A surface that mixes oily side chains with charged and polar groups sets a binder two problems: covering the hydrophobic parts, and finding partners for any polar groups it takes away from water. The site here is such a surface, formed by helices and loops of a Fic/DOC family protein from Gammaproteobacteria. The binder is a 72-residue miniprotein.

Target sequence: MNQAKTWECLFQLVTSGAFAFTKDIALKLHHIAGEEEALEWGKFRSGYVSITGSDDQPPGPDELETRWQAVQDLVEKEPDIYDRAITAFLQMARNQFFWDVNKRMGRFMMNGILLDHGYPIINVPAKRQQEFNALMLDFYSDNNMQPMNEFLRSCMNELLIKNFQLDLHR

Starting binder: SDDDDDDSSSSREQQKRLVKQLLPVLLRIMRSSGSGGHISESDLEEIRSIMKKMPPEIAARTFGSLLEAIFQ

Structure prediction before any mutation:
């Protein structure tokens, strides 16, 4: 419900040319994605959170503005579009800017970057979720993006293409 | 004609335009399917028309991955 509405908003932002990796766009999307699922939505969290299964402590709420600017700077200087999008996802997930739906928000911003540049999106298939979770726990601990970058690039869903029986040749 | 098939700048702009054409069709599918994921024949033909204008591997990855992400 929130997820479908958030995809709708993201597609409209990309189609109109208004998508960018900025705080304002992230808050706009979280206003939809977090509605009635997070303690507060459409804004950065006002309290402390933890990551299930990790001892790593996300930043306090008074650090979030500075942390957002650091992530935005890191994302903007990455020249490879897939590396840029994956960095956005990973750093948003690790910083936990919101009370809830932080991985979903990271995915929306990652795939918004990809769509905005005309690239295929990344999705983690359900059958690979356990591998994803294990690698994310390592990433939360050491902030080493390389294993998750390789994993995310390896995620393709050729089965959906076959199931739709699309003519990919003329 | 001055078009370059292989030039990154011109090809990238064309891919952006084609993605923008695909997104409204995907929105329509999302709104009509609810939880079932049903795609009408007219939607399929519109998708095929757009995808024929893209490199096949880009088209397949974009469409397939988006549908999986939306419906998971």
């Amino acid at each position: 419900m929130n997820q479908a509405k958030t995809w709708e908003c993201l597609f409209q932002l990309v189609t109109s040319g208004a998508f960018a990796f900025t705080k304002d766009i992230a808050l706009k999307l979280h206003h939809i994605a977090g509605e009635e699922e997070a303690l507060e939505w459409g804004k950065f969290r006002s309290g402390y959170v933890s990551i299930t299964g990790s001892d790593d402590q996300p930043p306090g709420p008074d650090e979030l503005e500075t942390r957002w600017q650091a992530v935005q700077d890191l994302v903007e200087k990455e020249p490879d579009i897939y590396d840029r999008a994956i960095t956005a996802f990973l750093q948003m997930a690790r910083n936990q800017f919101f009370w809830d739906v932080n991985k979903r928000m990271g995915r929306f911003m990652m795939n918004g970057i990809l769509l905005d540049h005309g690239y295929p999106i990344i999705n983690v298939p359900a059958k690979r979720q356990q591998e994803f979770n294990a690698l994310m726990l390592d990433f939360y601990s050491d902030n080493n993006m390389q294993p998750m970058n390789e994993f995310l690039r390896s995620c393709m869903n050729e089965l959906l293409i076959k199931n739709f029986q699309l003519d990919l040749h003329r | 004609s001055d078009d370059d098939d292989d030039d990154s700048s011109s090809s990238r702009e064309q891919q952006k335009r084609l993605v923008k054409q695909l997104l409204p069709v995907l929105l329509r599918i999302m709104r009509s399917s609810g939880s079932g994921g049903h795609i009408s024949e007219s939607d399929l033909e519109e998708i095929r028309s757009i995808m024929k204008k893209m490199p096949p591997e880009i088209a397949a990855r974009t469409f397939g991955s988006l549908l999986e992400a939306i419906f998971q």

Every structure here is a computer model, and every effect on binding is predicted from those models rather than measured. Each mutant is compared with the parent, the best design up to that point.

## Position 66

What does L66I do in the binder's third helix? It gives a predicted loss. The parent's Leu66 sits against the target's Phe11, Leu115 and Ile121, whereas the mutant cannot be placed reliably. Isoleucine is just as oily but branches nearer the backbone, so shape probably matters here.

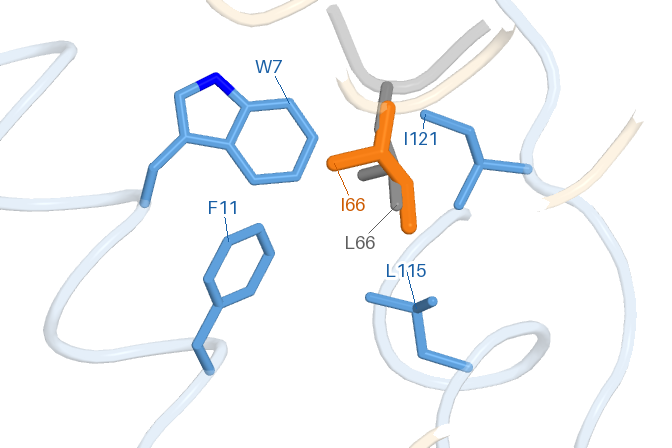
L66I beside the target's Trp7, Phe11, Leu115 and Ile121, with the old side chain gray, the new one orange and target residues blue. Dashes in these pictures mark polar contacts in a single prediction; the text counts only contacts that most of the models share.

## Position 16

How does K16S fare in the first helix? Predicted binding falls. Lys16 lies against the target's His117, and with serine the binding arrangement becomes uncertain. Serine may be too short to supply that contact.

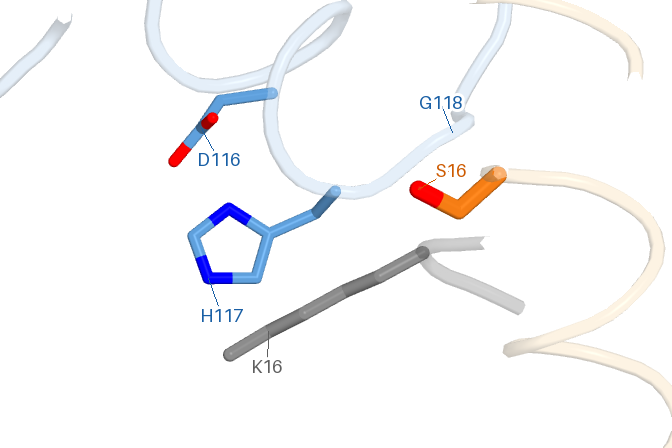
K16S with the target's Asp116, His117 and Gly118.

## Position 30

What follows from M30F, further along the first helix? A loss is predicted. Met30 nestles among the target's Ala4, Trp7 and Phe11, but the mutant has no dependable fit. A rigid ring may fail to settle where flexible methionine can.

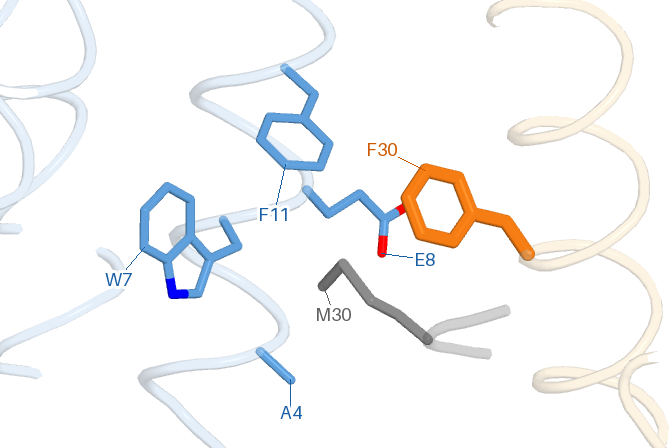
M30F, laid onto the earlier design's pose, with the target's Ala4, Trp7, Glu8 and Phe11.

## Position 60

What is the effect of A60E in the third helix? It brings a predicted gain and becomes the parent. Ala60 touches only the target's Ile161; glutamate keeps that contact and also reaches His169, forming a hydrogen bond. Elsewhere, binder Arg48 meets target Leu168, and the target's Asn123 trades contact with Ala69 for a hydrogen bond to the backbone of Ser65. Longer reach and a polar tip plausibly both help.

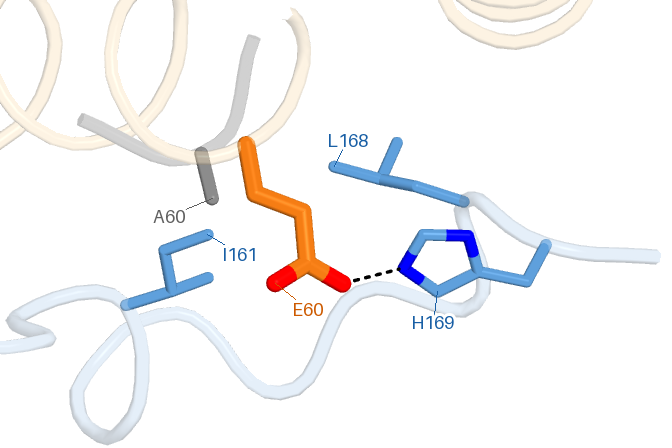
A60E with the target's Ile161, Leu168 and His169.

## Position 30 again

How does M30W compare with the parent? The predicted loss is large. Met30 here touches the target's Ala4 and Phe11, and tryptophan leaves the pose in doubt. Together with M30F, this suggests little room for aromatic bulk.

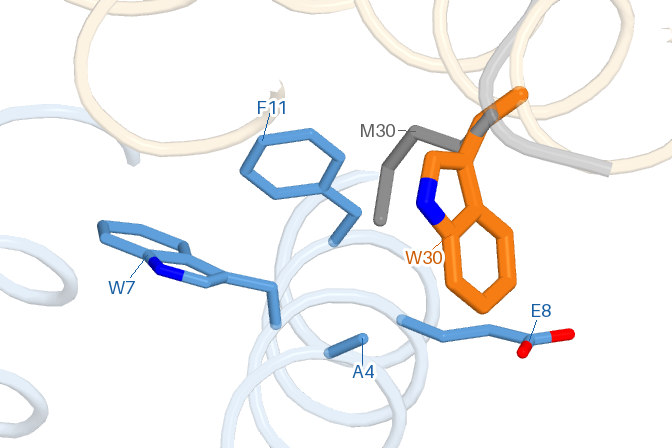
M30W with the target's Ala4, Trp7, Glu8 and Phe11.

## Position 16 again

What happens when K16E reverses a charge? Predicted binding holds about level, and Lys16 stays. Glutamate keeps the contact with the target's His117 and adds Gly118, while binder Arg12 and Lys20 gain hydrogen bonds to the target backbone. Set beside K16S, this implies that length matters more than charge.

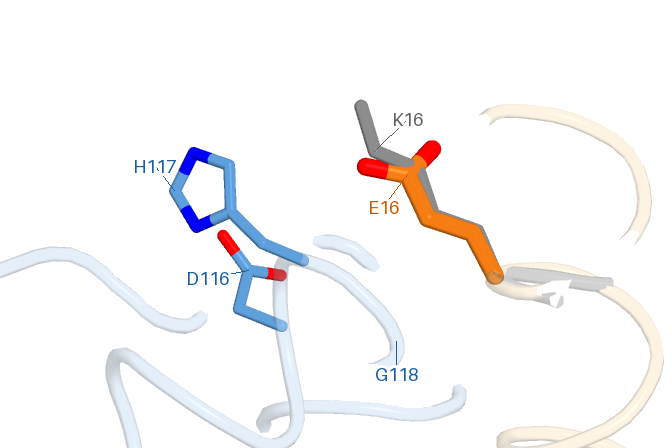
K16E with the target's Asp116, His117 and Gly118.

## Positions 27 and 60

What does L27Q/E60R do across the first and third helices? The pair produces a large predicted loss, with no trustworthy pose. In the parent, Leu27 covers the target's Glu8 and Phe11, and Glu60 engages Ile161 and His169. Glutamine may suit the ring poorly, or arginine may disrupt the His169 pairing; this mutant cannot tell them apart.

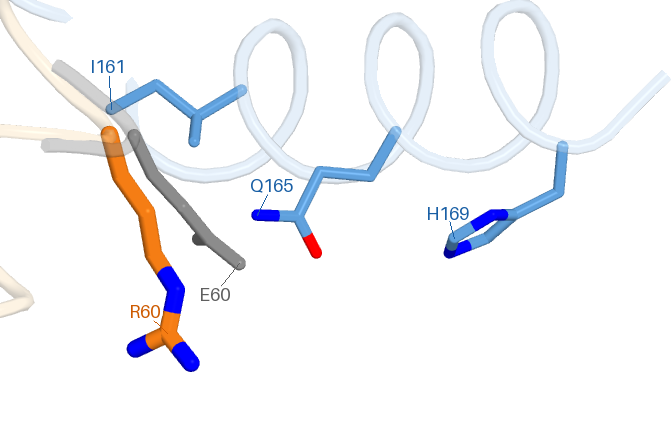
E60R with the target's Ile161, Gln165 and His169.

## Positions 65 and 67

How does the third helix respond to S65W/L67M? Predicted binding drops sharply. The parent's Ser65 hydrogen-bonds to the backbone of the target's Ile121, and Leu67 rests on Phe164. The mutant's placement is unresolved. Tryptophan removes the hydroxyl and adds considerable bulk, a plausible cause, though neither change is tested alone.

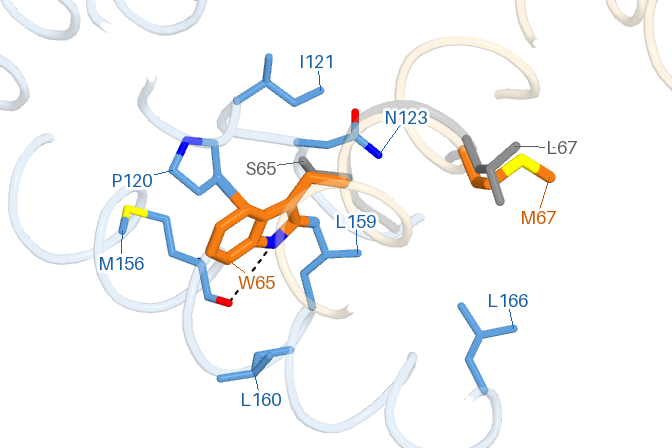
S65W/L67M with target residues including Pro120, Ile121, Asn123, Leu160 and Leu166.

## Position 24

What comes of P24A in the first helix? The result is a predicted gain, and the change is kept. Both residues merely graze the target's Thr15, but nearby, binder Val19 and Leu23 now reach Leu115, and Leu23 also meets Thr15. Binder Met30 and Glu68 lose touch with Ala4 and Asn123, respectively. Alanine restores the backbone hydrogen-bond donor that proline lacks, so a more regular helix may seat its neighbors better.

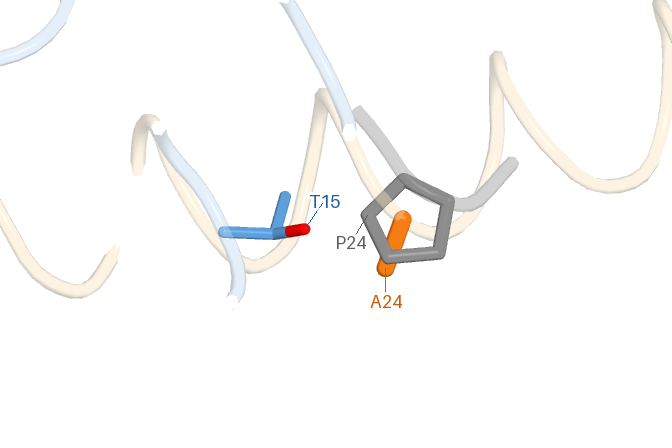
P24A with the target's Thr15.

## Position 41

What does E41L do in the second helix? It registers as a predicted loss. Neither side chain touches the target consistently, so direct contacts offer no explanation. Binder Met51 and Phe63 do lose hold of the target's Leu168 and Leu166, hinting at an indirect shift.

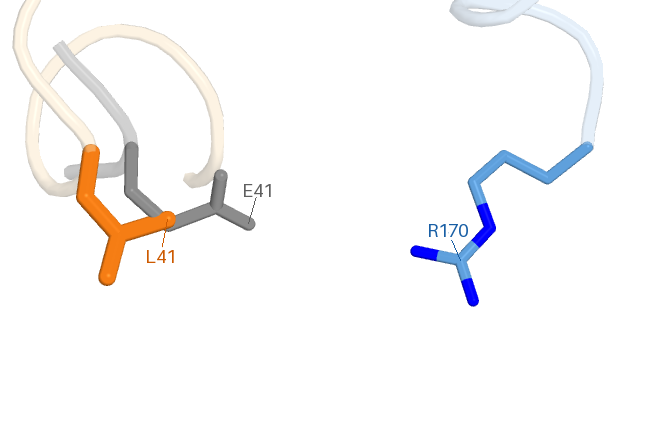
E41L with the target's Arg170.

## Positions 15 and 61

Where does Q15N/R61F, in the first and third helices, leave the design? The models predict a loss. Position 15 only brushes the target's Gly118 either way. Arg61 touches Pro120 and hydrogen-bonds to Asn157; phenylalanine gives up that bond while spreading over Pro120, Met156, Leu159 and Leu160. Binder Ile58 gains contact with Pro120, but Glu60 and Ile70 lose Ile161 and Trp7. The added hydrophobic coverage apparently fails to offset the costs, which cannot be assigned to either change alone.

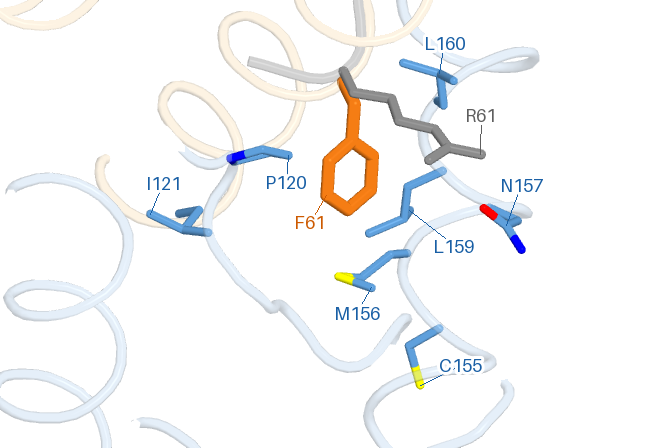
R61F with target residues including Pro120, Met156, Asn157, Leu159 and Leu160.

## Positions 58 and 68

What is the outcome of I58R/E68T in the third helix? A gain is predicted, and both changes enter the parent. Ile58 scarcely reaches the target's Pro120, whereas arginine hydrogen-bonds to the backbone of Gly118. Position 68 moves from Phe164 to Asn123 and Leu160, and binder Glu60 picks up Leu159. The new bond may help, as may an uncharged threonine beside leucine, but their shares are unknown.

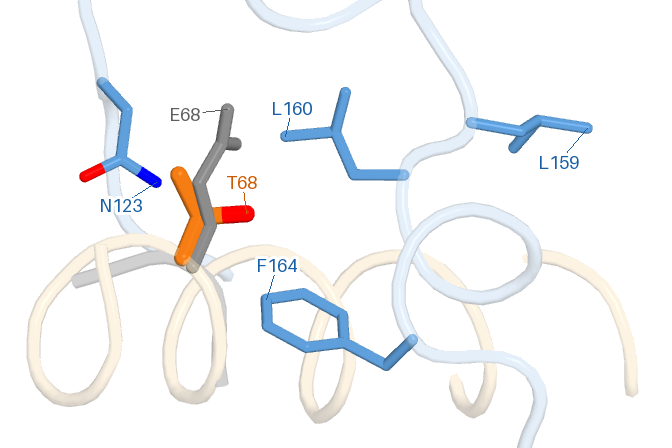
E68T with the target's Asn123, Leu159, Leu160 and Phe164.

## Position 15 again

How does Q15I perform in the first helix? There is essentially no predicted change, so Gln15 remains. Isoleucine presses on the target's Gly118, which glutamine only skims, and binder Ile39 gains Leu166. However, binder Arg12 loses its hydrogen bond and packing with Tyr119, so the effects may cancel.

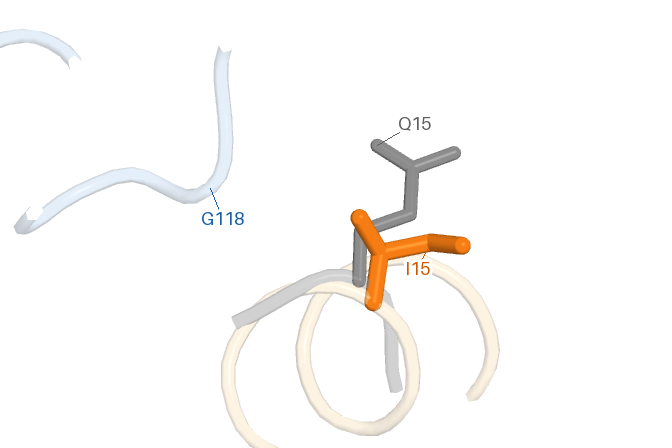
Q15I with the target's Gly118.

## Position 48

What does R48A do in the second helix? It leads to a predicted loss. Arg48 hydrogen-bonds to the backbone of the target's Asp167 and lies along Leu168 and Arg170. Alanine keeps none of this, and binder Glu60 loses Leu159. Those contacts seem to outweigh any repulsion between the two arginines.

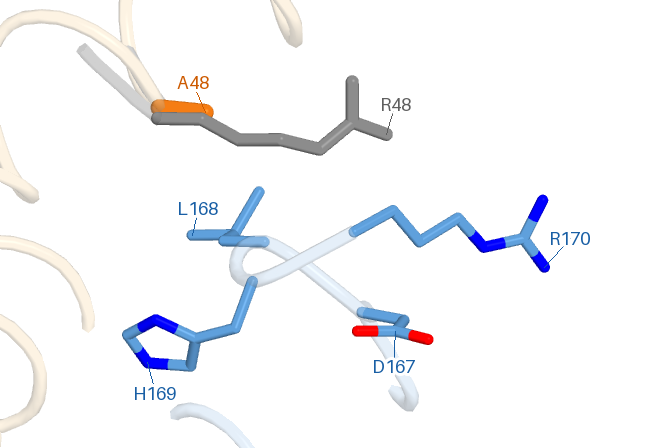
R48A with the target's Asp167, Leu168, His169 and Arg170.

## Position 23

What follows when L23V shortens a first-helix side chain? Predicted binding is about unchanged, and Leu23 is retained. Valine still touches the target's Phe11, Thr15 and Leu115 but misses Val14, while binder Lys20 and Leu26 lose Thr15 and Phe11. The remaining hydrophobic contact appears sufficient.

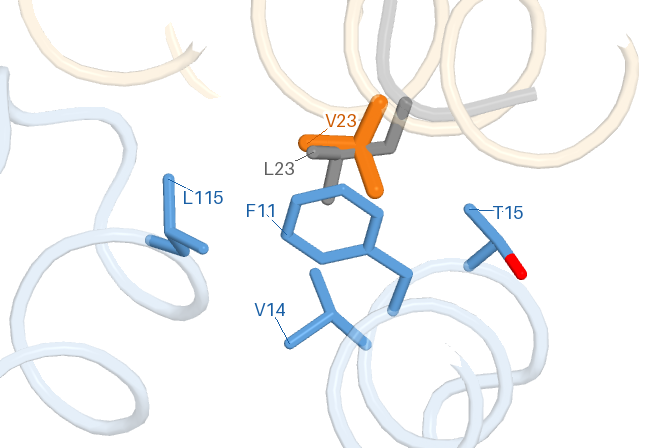
L23V with the target's Phe11, Val14, Thr15 and Leu115.

## Position 66 again

How does L66K fare in the third helix? It causes a large predicted loss, and no reliable pose emerges. Lysine in leucine's place would put a charge among the target's Phe11, Leu115 and Ile121, probably at a steep cost in lost hydration. With L66I, this points to a need for both the right shape and a nonpolar side chain.

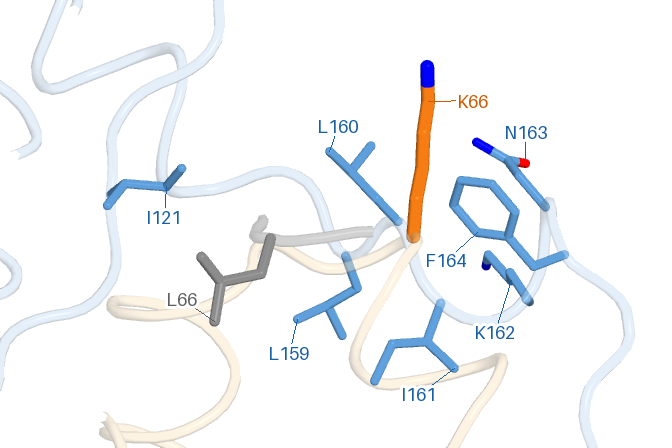
L66K, laid onto the earlier design's pose, with target residues including Ile121, Leu160, Ile161 and Phe164.

## What the target wants

The best design carries P24A/I58R/A60E/E68T. It shows a large predicted gain over the start, and its interface is modelled with confidence.

Final binder: SDDDDDDSSSSREQQKRLVKQLLAVLLRIMRSSGSGGHISESDLEEIRSIMKKMPPERAERTFGSLLTAIFQ

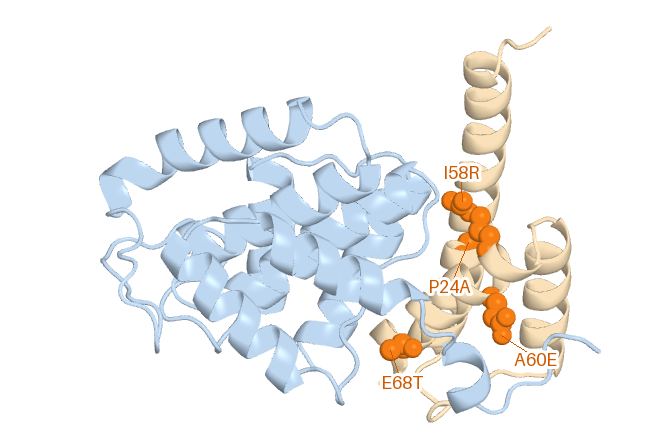
The whole final complex, with the target pale blue, the binder pale orange and side chains that differ from the start as orange spheres.

The predictions favor aliphatic side chains around the target's Phe11, supplied by binder Leu23, Leu26, Leu27, Met30, Leu66 and Ile70. Position 66 prefers leucine and position 30 methionine, while 23 tolerates valine. A second hydrophobic patch, the target's Ile161, Phe164, Leu166 and Leu168, is covered by binder Leu44, Met51, Phe63 and Leu67.

Around these patches, the models favor polar side chains that meet the target backbone: Arg48 at Asp167 and, on less direct evidence, Arg58 at Gly118 and Ser65 at Ile121. They also favor a long side chain of either charge at 16, alanine over proline at 24, Thr68 in combination with Arg58, and glutamate at 60, although its His169 bond is absent from the final model.

The predictions argue against aromatic rings at 30, isoleucine or lysine at 66, very short side chains at 16 or 48, and leucine at 41. L27Q/E60R, S65W/L67M and Q15N/R61F are disfavored as pairs, with the effects of their individual changes unresolved.